Engineer: The target is an integron gene cassette protein from Pirellulaceae: MAETTTYFAAHSAASFDDVCTALRLRYGLPEFVVDWHDSWQYGSASTDDLWLNVTRAENNSAIETWMDQCPAGVNWQIIARFETEPADLVALLAVSLGSEPQRFQTNTG

The starting antibody Fv is: VH: QVQLQESGPGLVKPSETLSLTCSVSGGSVSGAAWTWIRQPPGKGLEWVGYIQGDGSTNYNPSLKSRITISVAPSKNHFSLELTSMTAADTAVYYCARVGHMSPKHFDYWGQGTLVTVSS VL: DIVMTQSPVSLPVTPGEPASISCNSSQSLQKKIRIYNLDWYLQKPGQSPKLMIYLASIQFFGVPDRFSGSGSGTDFTLKISRVEAEDVGVYYCMQSLQPPFTFGPGTRVDIK

Folding the sequences together gives this model.
């Protein structure tokens, strides 16, 4: 089974902590390791089955300025790394964010 | 925005102690981890060591008996002391922030300062 | 200590063309399945190094997606899909698995 990395984008005013908590509790992840870089808040957590990186930017256009495939007007980026995508991942992100995430890049290998 | 700036002498005599300071602005030195990296002229990068937010240190074994890294929270600085300098220690010295993310990565760098060891 | 090697030593490129840089470690950089303890730094002429890629494949903030990283275990690759003049400099891989953290010897990318 090849490992897949998938990028999601969204526009949402949701709390960073609330999104991370929902993901952690659903997938049995450890506490996210979080940091700031400039206006970016980000965190990651993993199990053997799933690695997640979650980013919330203060600026809606900050992500799209350096990711060609990124949709316009987004302030969230979620990166997921897995062999098999969790069937409810998109649905959980949509509920947690209060908006539909857009998958914009997928790499296998 | 976090910015780092090295300061200290550009010339050190053999056997003397190098003392460098990194000034941190746009963020707090407290609660973060900090590292020193050096680069001999025309050569690659060598990790010197780091200090974590709790004050614990980890030093490159090749240098560890000569290294002291410390934090001065009241001045928002951290520093490097390297004893018994030799010509092999001539390098550009960089300070950097160690990101909290695991694994460790260096996400802000100072501009570097050249230290020459000359008799 | 984990020994890091890189190839090529020097890579002359034409703007607009792709570039590929290899990095190898003397032992696996994975202790956990999904964690690749390999970072890439670019040192532009006269500047300090800057973080480009972490966890083997994740662009750091502000890094264009024309830079991509891949690999696992002991073998890692940095690719630039279309080289621009601003991409010249020395690229270093670094293992972040365990102290002492060690860098590769560097790959110099120049416009030919």
């Amino acid at each position: 089974m090849a490992e897949t990395t998938t990028y999601f984008a969204a526009h949402s005013a949701a709390s960073f902590d609330d999104v991370c908590t929902a993901l952690r509790l659903r997938y049995g992840l450890p506490e996210f390791v979080v940091d700031w870089h400039d206006s970016w808040q980000y965190g990651s957590a993993s199990t053997d089955d799933l690695w997640l990186n979650v980013t919330r930017a203060e600026n809606n256009s900050a992500i799209e300025t350096w990711m060609d495939q990124c949709p316009a007007g987004v302030n969230w980026q979620i990166i997921a790394r897995f062999e098999t995508e969790p069937a409810d991942l998109v649905a959980l992100l949509a509920v947690s964010l209060g908006s539909e995430p857009q998958r914009f890049q997928t790499n296998t290998g | 925005q976090v910015q780092l700036q090295e300061s200290g002498p550009g010339l050190v005599k053999p056997s003397e102690t190098l003392s460098l300071t990194c000034s941190v602005s746009g963020g707090s030195v407290s609660g973060a981890a900090w590292t020193w990296i050096r680069q001999p002229p025309g050569k690659g990068l060598e990790w010197v060591g780091y200090i974590q937010g709790d004050g614990s240190t980890n030093y490159n074994p090749s240098l560890k008996s000569r290294i002291t890294i410390s934090v001065a929270p009241s001045k928002n600085h951290f520093s490097l002391e390297l004893t018994s300098m030799t010509a092999a220690d001539t390098a550009v010295y960089y300070c950097a922030r160690v990101g909290h993310m695991s694994p460790k990565h260096f996400d802000y760098w100072g501009q570097g300062t050249l230290v020459t060891v000359s008799s | 200590d984990i020994v890091m090697t890189q190839s090529p030593v020097s890579l002359p490129v034409t703007p607009g063309e792709p570039a590929s840089i290899s990095c190898n470690s003397s032992q696996s950089l994975q202790k956990k399945i999904r964690i690749y303890n390999l970072d890439w730094y670019l040192q532009k002429p006269g500047q300090s190094p800057k973080l480009m890629i972490y966890l083997a494949s994740i662009q750091f903030f502000g890094v264009p997606d024309r830079f991509s990283g891949s690999g696992s275990g002991t073998d890692f690759t940095l690719k630039i899909s279309r080289v621009e003049a601003e991409d010249v400099g020395v690229y270093y891989c670094m293992q972040s698995l365990q102290p002492p953290f060690t860098f590769g010897p560097g790959t110099r990318v120049d416009i030919k």

Where does it sit?

Analyst: Across the target's strands and adjoining loops. VH meets the stretch around target Asp35 and Tyr42, while VL reaches target Trp51, Trp66 and Arg81. Numbering runs sequentially along each chain. Structures and outcomes alike are computed rather than measured, so every binding verdict is a prediction from a modelled interface.

Engineer: What does VH Arg97Pro do in CDR-H3?

Analyst: It is expected to hurt badly. Arginine forms a salt bridge with target Asp35 and a hydrogen bond to the target Trp36 backbone. Proline can supply neither, and the mutant has no reliable placement.

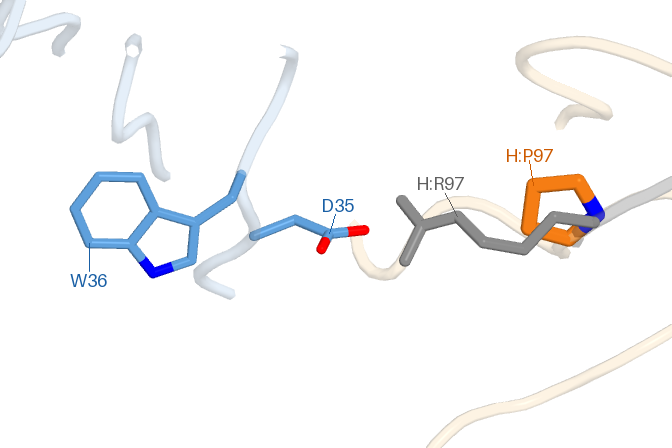
VH Arg97Pro beside target Asp35 and Trp36, with the old side chain gray, the new one orange and target residues blue. Dashes in these pictures mark polar contacts in a single prediction; the text goes by what most predictions agree on, which may be fewer bonds.

Engineer: And VH Arg97Phe with VL Arg34Gln/Tyr54Gln?

Analyst: A far poorer predicted binder, with an uncertain position. Besides VH Arg97, it gives up VL Arg34 in CDR-L1, which pairs with target Glu3, and framework VL Tyr54, which hydrogen-bonds to target Asn53. Removing two positive charges may suit this acidic surface poorly.

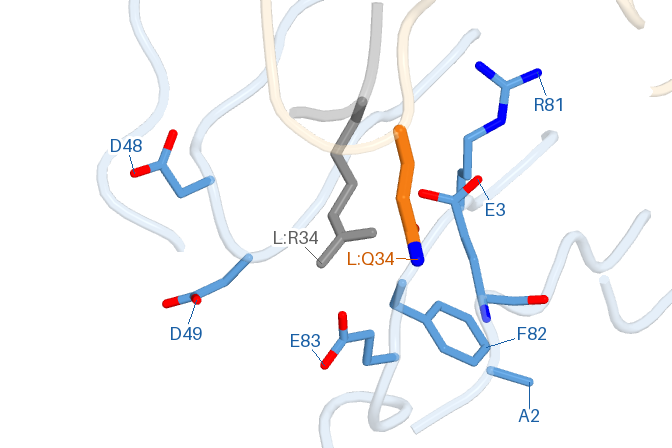
VL Arg34Gln, overlaid on the earlier pose, near target Glu3, Asp48 and Arg81.

Engineer: What about VL Ile33Lys in CDR-L1?

Analyst: The modelled interface improves. Isoleucine only rests against target Asp48; lysine keeps that contact and adds a salt bridge to target Glu83, the likely source of the gain. This mutant becomes the current lead.

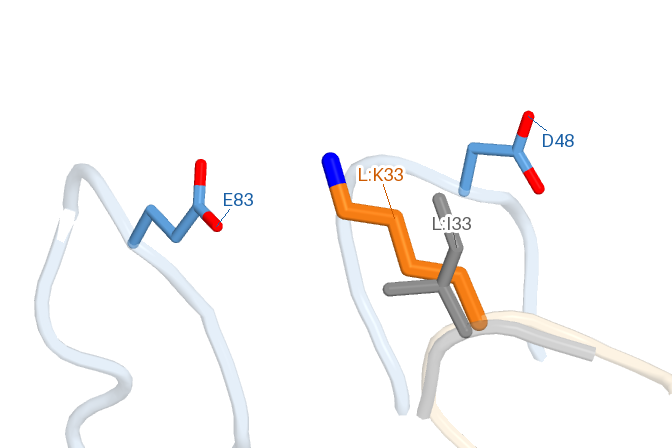
VL Ile33Lys with target Asp48 and Glu83.

Engineer: How does VL Arg34Phe/Phe60Leu/Phe61Ala fare?

Analyst: It is predicted to bind much more weakly. VL Phe34 keeps much of arginine's packing but loses the salt bridges to target Glu3 and Glu83. In CDR-L2, VL Leu60 still meets target His37. VL Phe61 lies against target His37, Trp40, Tyr42, Thr55 and Trp66, whereas alanine reaches only Trp40, probably leaving that aromatic patch underfilled.

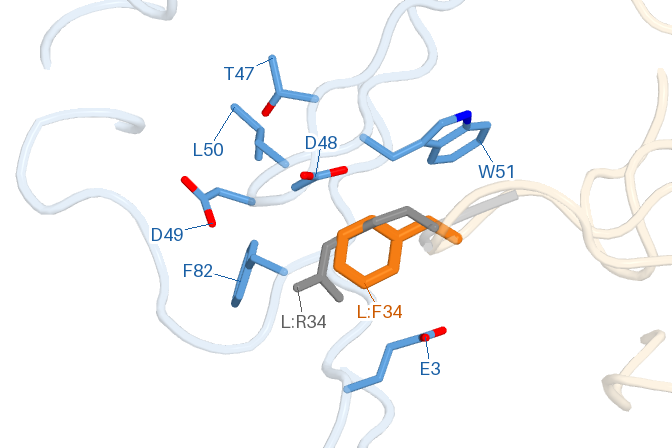
VL Arg34Phe among target Glu3, Asp49, Trp51 and Phe82.

Engineer: Take VH Tyr108Phe with VL Arg34Gln/Ser57Phe.

Analyst: The modelled interface deteriorates sharply, leaving no dependable pose. In CDR-H3, VH Tyr108 hydrogen-bonds to target His37 and Asp38; in CDR-L2, VL Ser57 does so to target Arg81. Both hydroxyls disappear along with VL Arg34's charge, so the blame cannot be assigned.

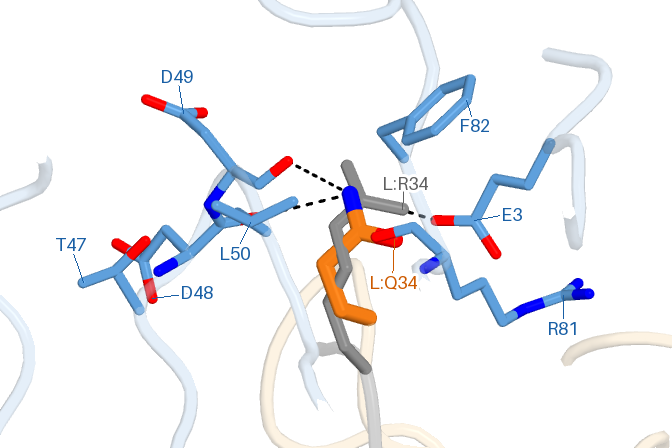
VL Arg34Gln near target Glu3, Asp48 and Arg81.

Engineer: What of VH Arg97Trp with VL Ile58Phe/Phe60Leu?

Analyst: This is expected to be a much weaker binder, and its contacts are uncertain. Tryptophan cannot replace the charge pairing with target Asp35. VL Ile58 in CDR-L2 nestles against target Trp51 and Ile79, where a rigid ring might fit less well.

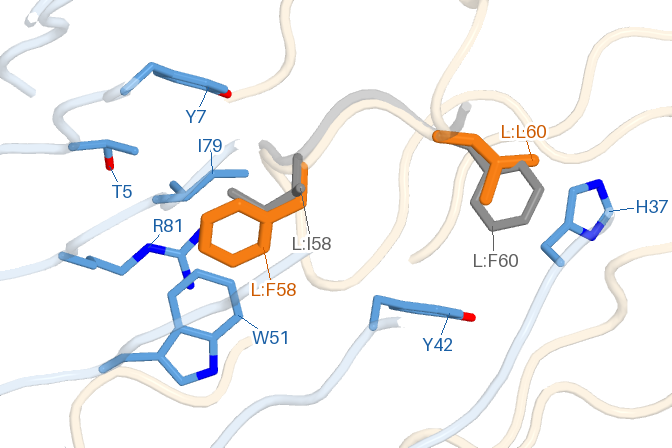
VL Ile58Phe/Phe60Leu, overlaid on the earlier pose, with target His37, Trp51 and Ile79.

Engineer: And VH Arg97His/His105Leu with VL Lys33Tyr?

Analyst: Predicted binding is far weaker. VH His97 makes no lasting contact, and VH Leu105 in CDR-H3 only grazes target Tyr42, histidine's hydrogen-bond partner. VL Tyr33 trades the target Glu83 salt bridge for contacts with target Ser46 and Thr47, while VL Arg34 loses its packing against target Asp48 through Leu50.

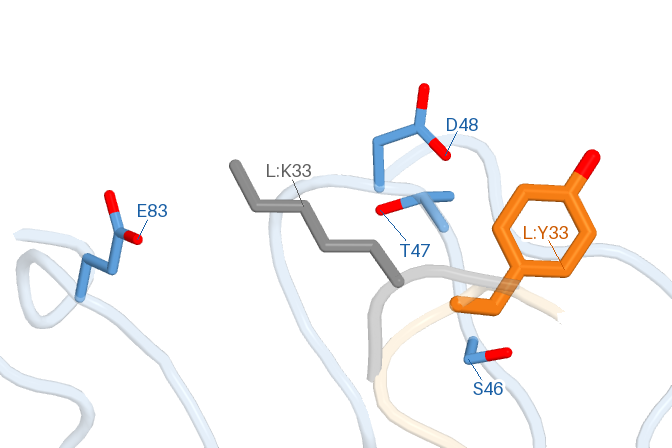
VL Lys33Tyr with target Ser46, Thr47, Asp48 and Glu83.

Engineer: How about VH Arg97Ser with VL Phe60Tyr/Phe61Trp?

Analyst: These swaps are expected to hurt greatly, and no trustworthy pose emerges. Short, neutral serine cannot form the salt bridge to target Asp35. The larger VL rings might also crowd the area around target His37.

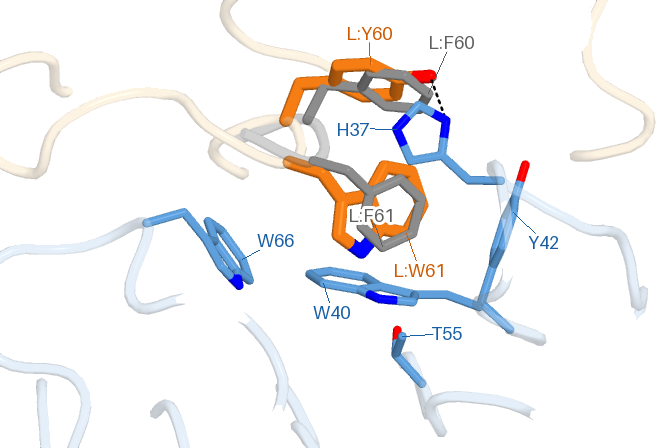
VL Phe60Tyr/Phe61Trp near target His37, Trp40, Tyr42 and Trp66.

Engineer: What happens with VH Arg97Leu and VL Tyr36His/Ile58Leu?

Analyst: It is a much poorer predicted binder, without a settled placement. The charge facing target Asp35 goes again. Histidine may also be too short to copy VL Tyr36 in CDR-L1, which hydrogen-bonds to target Glu3 and leans on target Arg81.

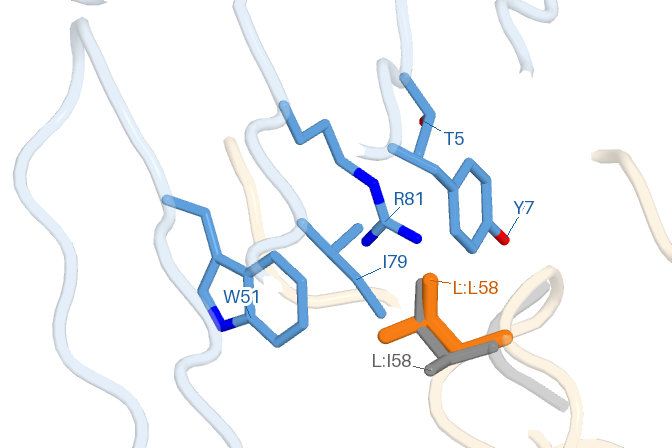
VL Ile58Leu with target Trp51, Ile79 and Arg81.

Engineer: Consider VH His100Pro/Met101Leu in CDR-H3 with VL Ser57Asp.

Analyst: The modelled interface deteriorates markedly. VH His100 hydrogen-bonds to target Asp35 through both backbone and side chain; proline, lacking a backbone NH, merely packs there. VH Leu101 keeps target Tyr42 and gains Val33, but leaves Asp35, Gly43 and Ser44. VL Asp57 gains a salt bridge to target Arg81, yet VL Lys33's salt bridge and VH His105's hydrogen bond vanish.

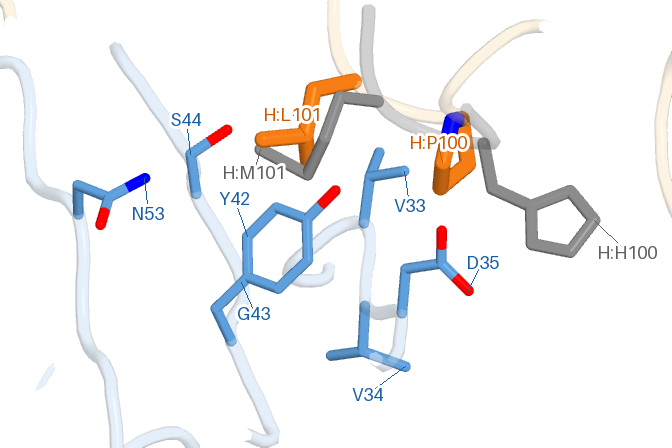
VH His100Pro/Met101Leu near target Val33, Asp35 and Tyr42.

Engineer: And VH His100Asn/Met101Leu with VL Arg34Phe?

Analyst: This mutant is predicted to bind more tightly and becomes the current lead. VH Asn100 keeps the backbone bond to target Asp35, and its side chain bonds to the target Val34 backbone. VH Leu101 touches target Val33, Val34 and Tyr42. VL Phe34 loses arginine's salt bridges but packs among target Leu50, Trp51, Phe82 and their charged neighbors, while VL Ile35 gains contact with target Trp51. No single swap can take the credit.

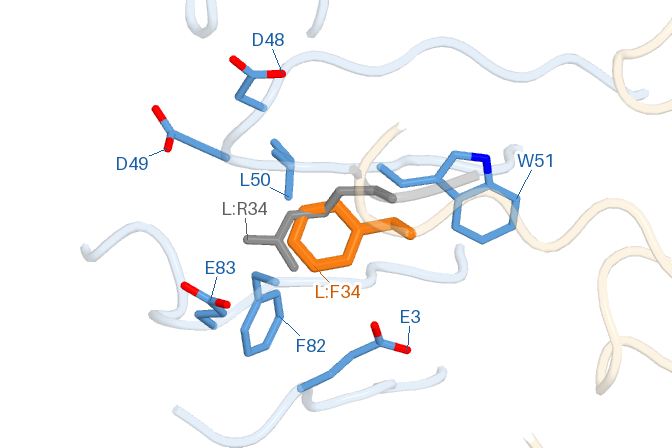
VL Arg34Phe among target Leu50, Trp51, Phe82 and Glu83.

Engineer: What does VH Asp107Ser with VL Phe60Leu/Phe61Ile give?

Analyst: A far weaker binder is expected. In CDR-H3, serine removes a negative charge near target Asp35 and just brushes target His37. Both VL replacements keep their partners, so the contacts don't explain the drop. Flat rings may simply match that aromatic patch better.

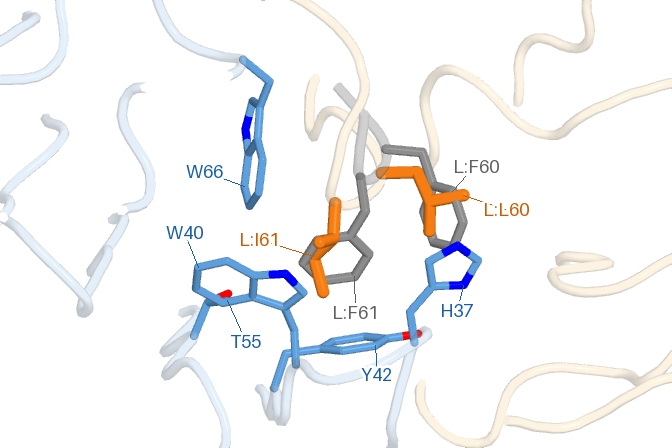
VL Phe60Leu/Phe61Ile with target His37, Trp40, Tyr42 and Trp66.

Engineer: How about VH Asp107Asn with VL Tyr36Glu/Gln59Tyr?

Analyst: It is expected to hurt severely. VH Asn107 replaces a like-charge encounter with a hydrogen bond to target Asp35, and VL Tyr59 in CDR-L2 firms up a faint contact with target Met67. But VL Glu36 loses tyrosine's hold on target Glu3 and Arg81, and VL Leu55 and Ile58 also let go of that arginine. Those losses plausibly outweigh the gains.

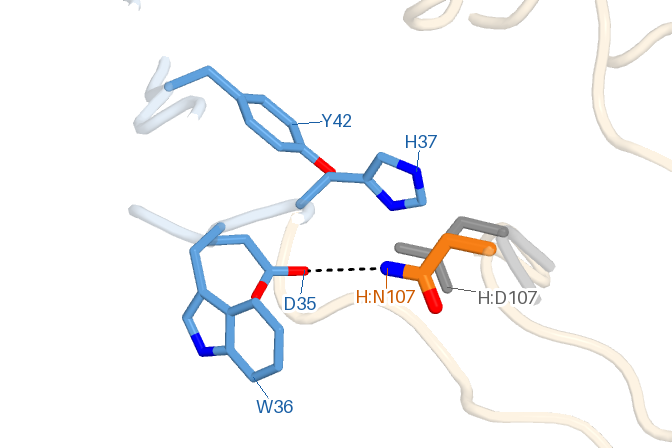
VH Asp107Asn near target Asp35, His37 and Tyr42.

Engineer: And VL Tyr36Ala alone?

Analyst: It is a poorer predicted binder. Alanine holds neither target Glu3 nor Arg81, and VL Leu55 and Ile58 again lose that arginine. This suggests the tyrosine supports neighboring contacts as well as its own.

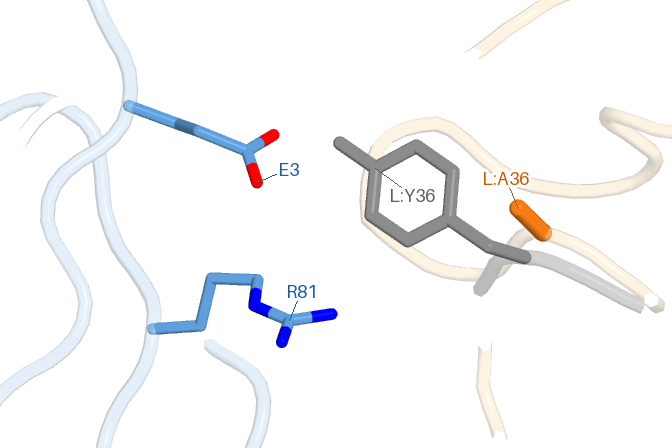
VL Tyr36Ala with target Glu3 and Arg81.

Engineer: What does VH Leu101Phe do?

Analyst: Predicted binding is about unchanged, so the current lead stays. Leucine touches target Val33, Val34 and Tyr42, whereas phenylalanine has no consistent partner. That packing apparently contributes little.

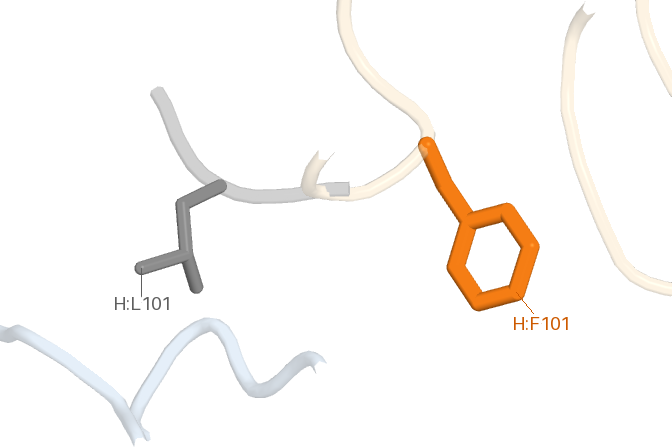
VH Leu101Phe, with the old binder overlaid on the new pose and no target residue close enough to draw.

Engineer: And VL Phe60Tyr?

Analyst: It is predicted to bind more weakly. Tyrosine keeps the packing against target His37 and adds a hydrogen bond to it. Elsewhere, VH Leu101 loses target Val34 and VL Lys33 gains packing against target Glu83. These contacts offer no clear explanation, though stripping water from a hydroxyl can cost more than its bond repays.

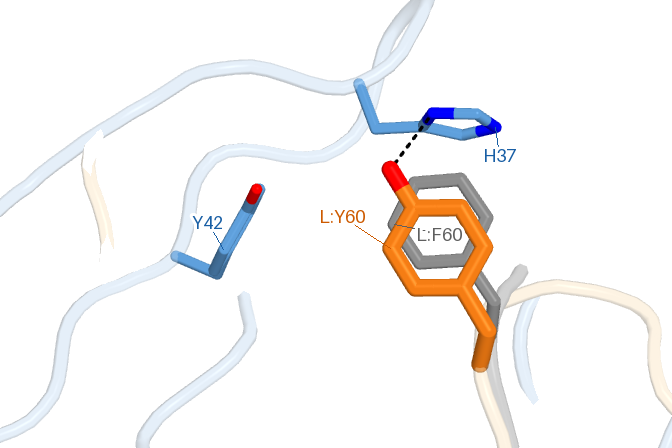
VL Phe60Tyr beside target His37 and Tyr42.

Engineer: What about VH Gly99Asn in CDR-H3?

Analyst: The modelled interface holds roughly level, and the swap is not kept. Glycine skims target Asp35; asparagine skims it and target Tyr42. VH Leu101 gains contact with target Asp35, to no evident benefit.

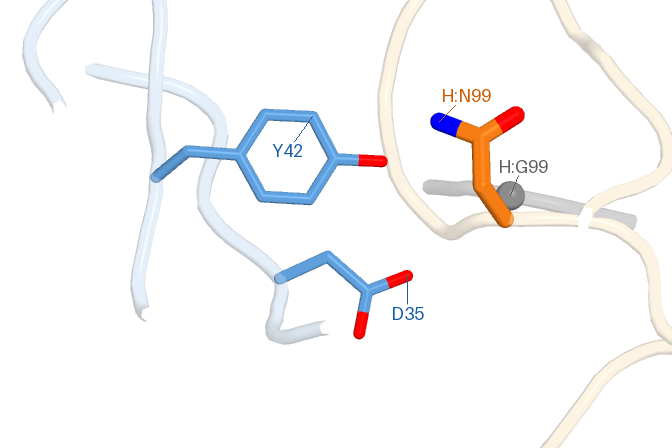
VH Gly99Asn near target Asp35 and Tyr42.

Engineer: Which design comes out best overall?

Analyst: The one carrying VH His100Asn/Met101Leu and VL Ile33Lys/Arg34Phe, a far better predicted binder than the start: VH: QVQLQESGPGLVKPSETLSLTCSVSGGSVSGAAWTWIRQPPGKGLEWVGYIQGDGSTNYNPSLKSRITISVAPSKNHFSLELTSMTAADTAVYYCARVGNLSPKHFDYWGQGTLVTVSS VL: DIVMTQSPVSLPVTPGEPASISCNSSQSLQKKKFIYNLDWYLQKPGQSPKLMIYLASIQFFGVPDRFSGSGSGTDFTLKISRVEAEDVGVYYCMQSLQPPFTFGPGTRVDIK

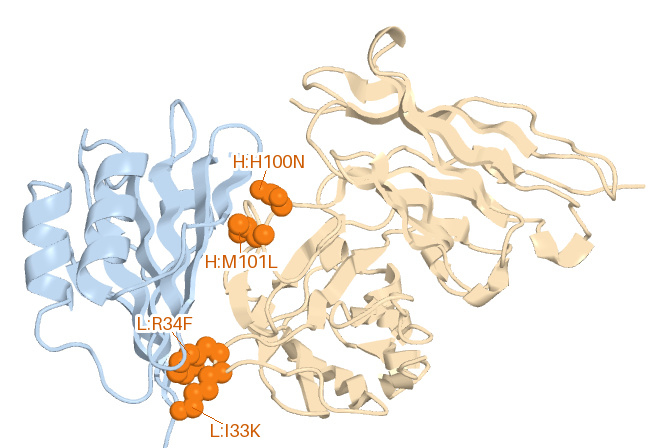
The whole final complex, target pale blue and binder pale orange, with side chains that differ from the start as orange spheres.

Engineer: So what does this target want from a binder?

Analyst: The predictions favor positive charges facing its acids: VL Lys33 at target Glu83 and VH Arg97 at target Asp35. They also favor VL Tyr36 against target Glu3 and Arg81, and phenylalanine over tyrosine at VL 60.

From combined swaps, and so less certainly, they favor VL Phe61 in the aromatic patch, a large packing side chain at VL 34, and hydrogen bonds from VH Asn100, His105 and Tyr108. VH 99 and 101 appear to tolerate some change.

They argue against replacing VH Arg97 or VL Tyr36 and, more tentatively, against proline at VH 100 or nonaromatic side chains at VL 60 and 61.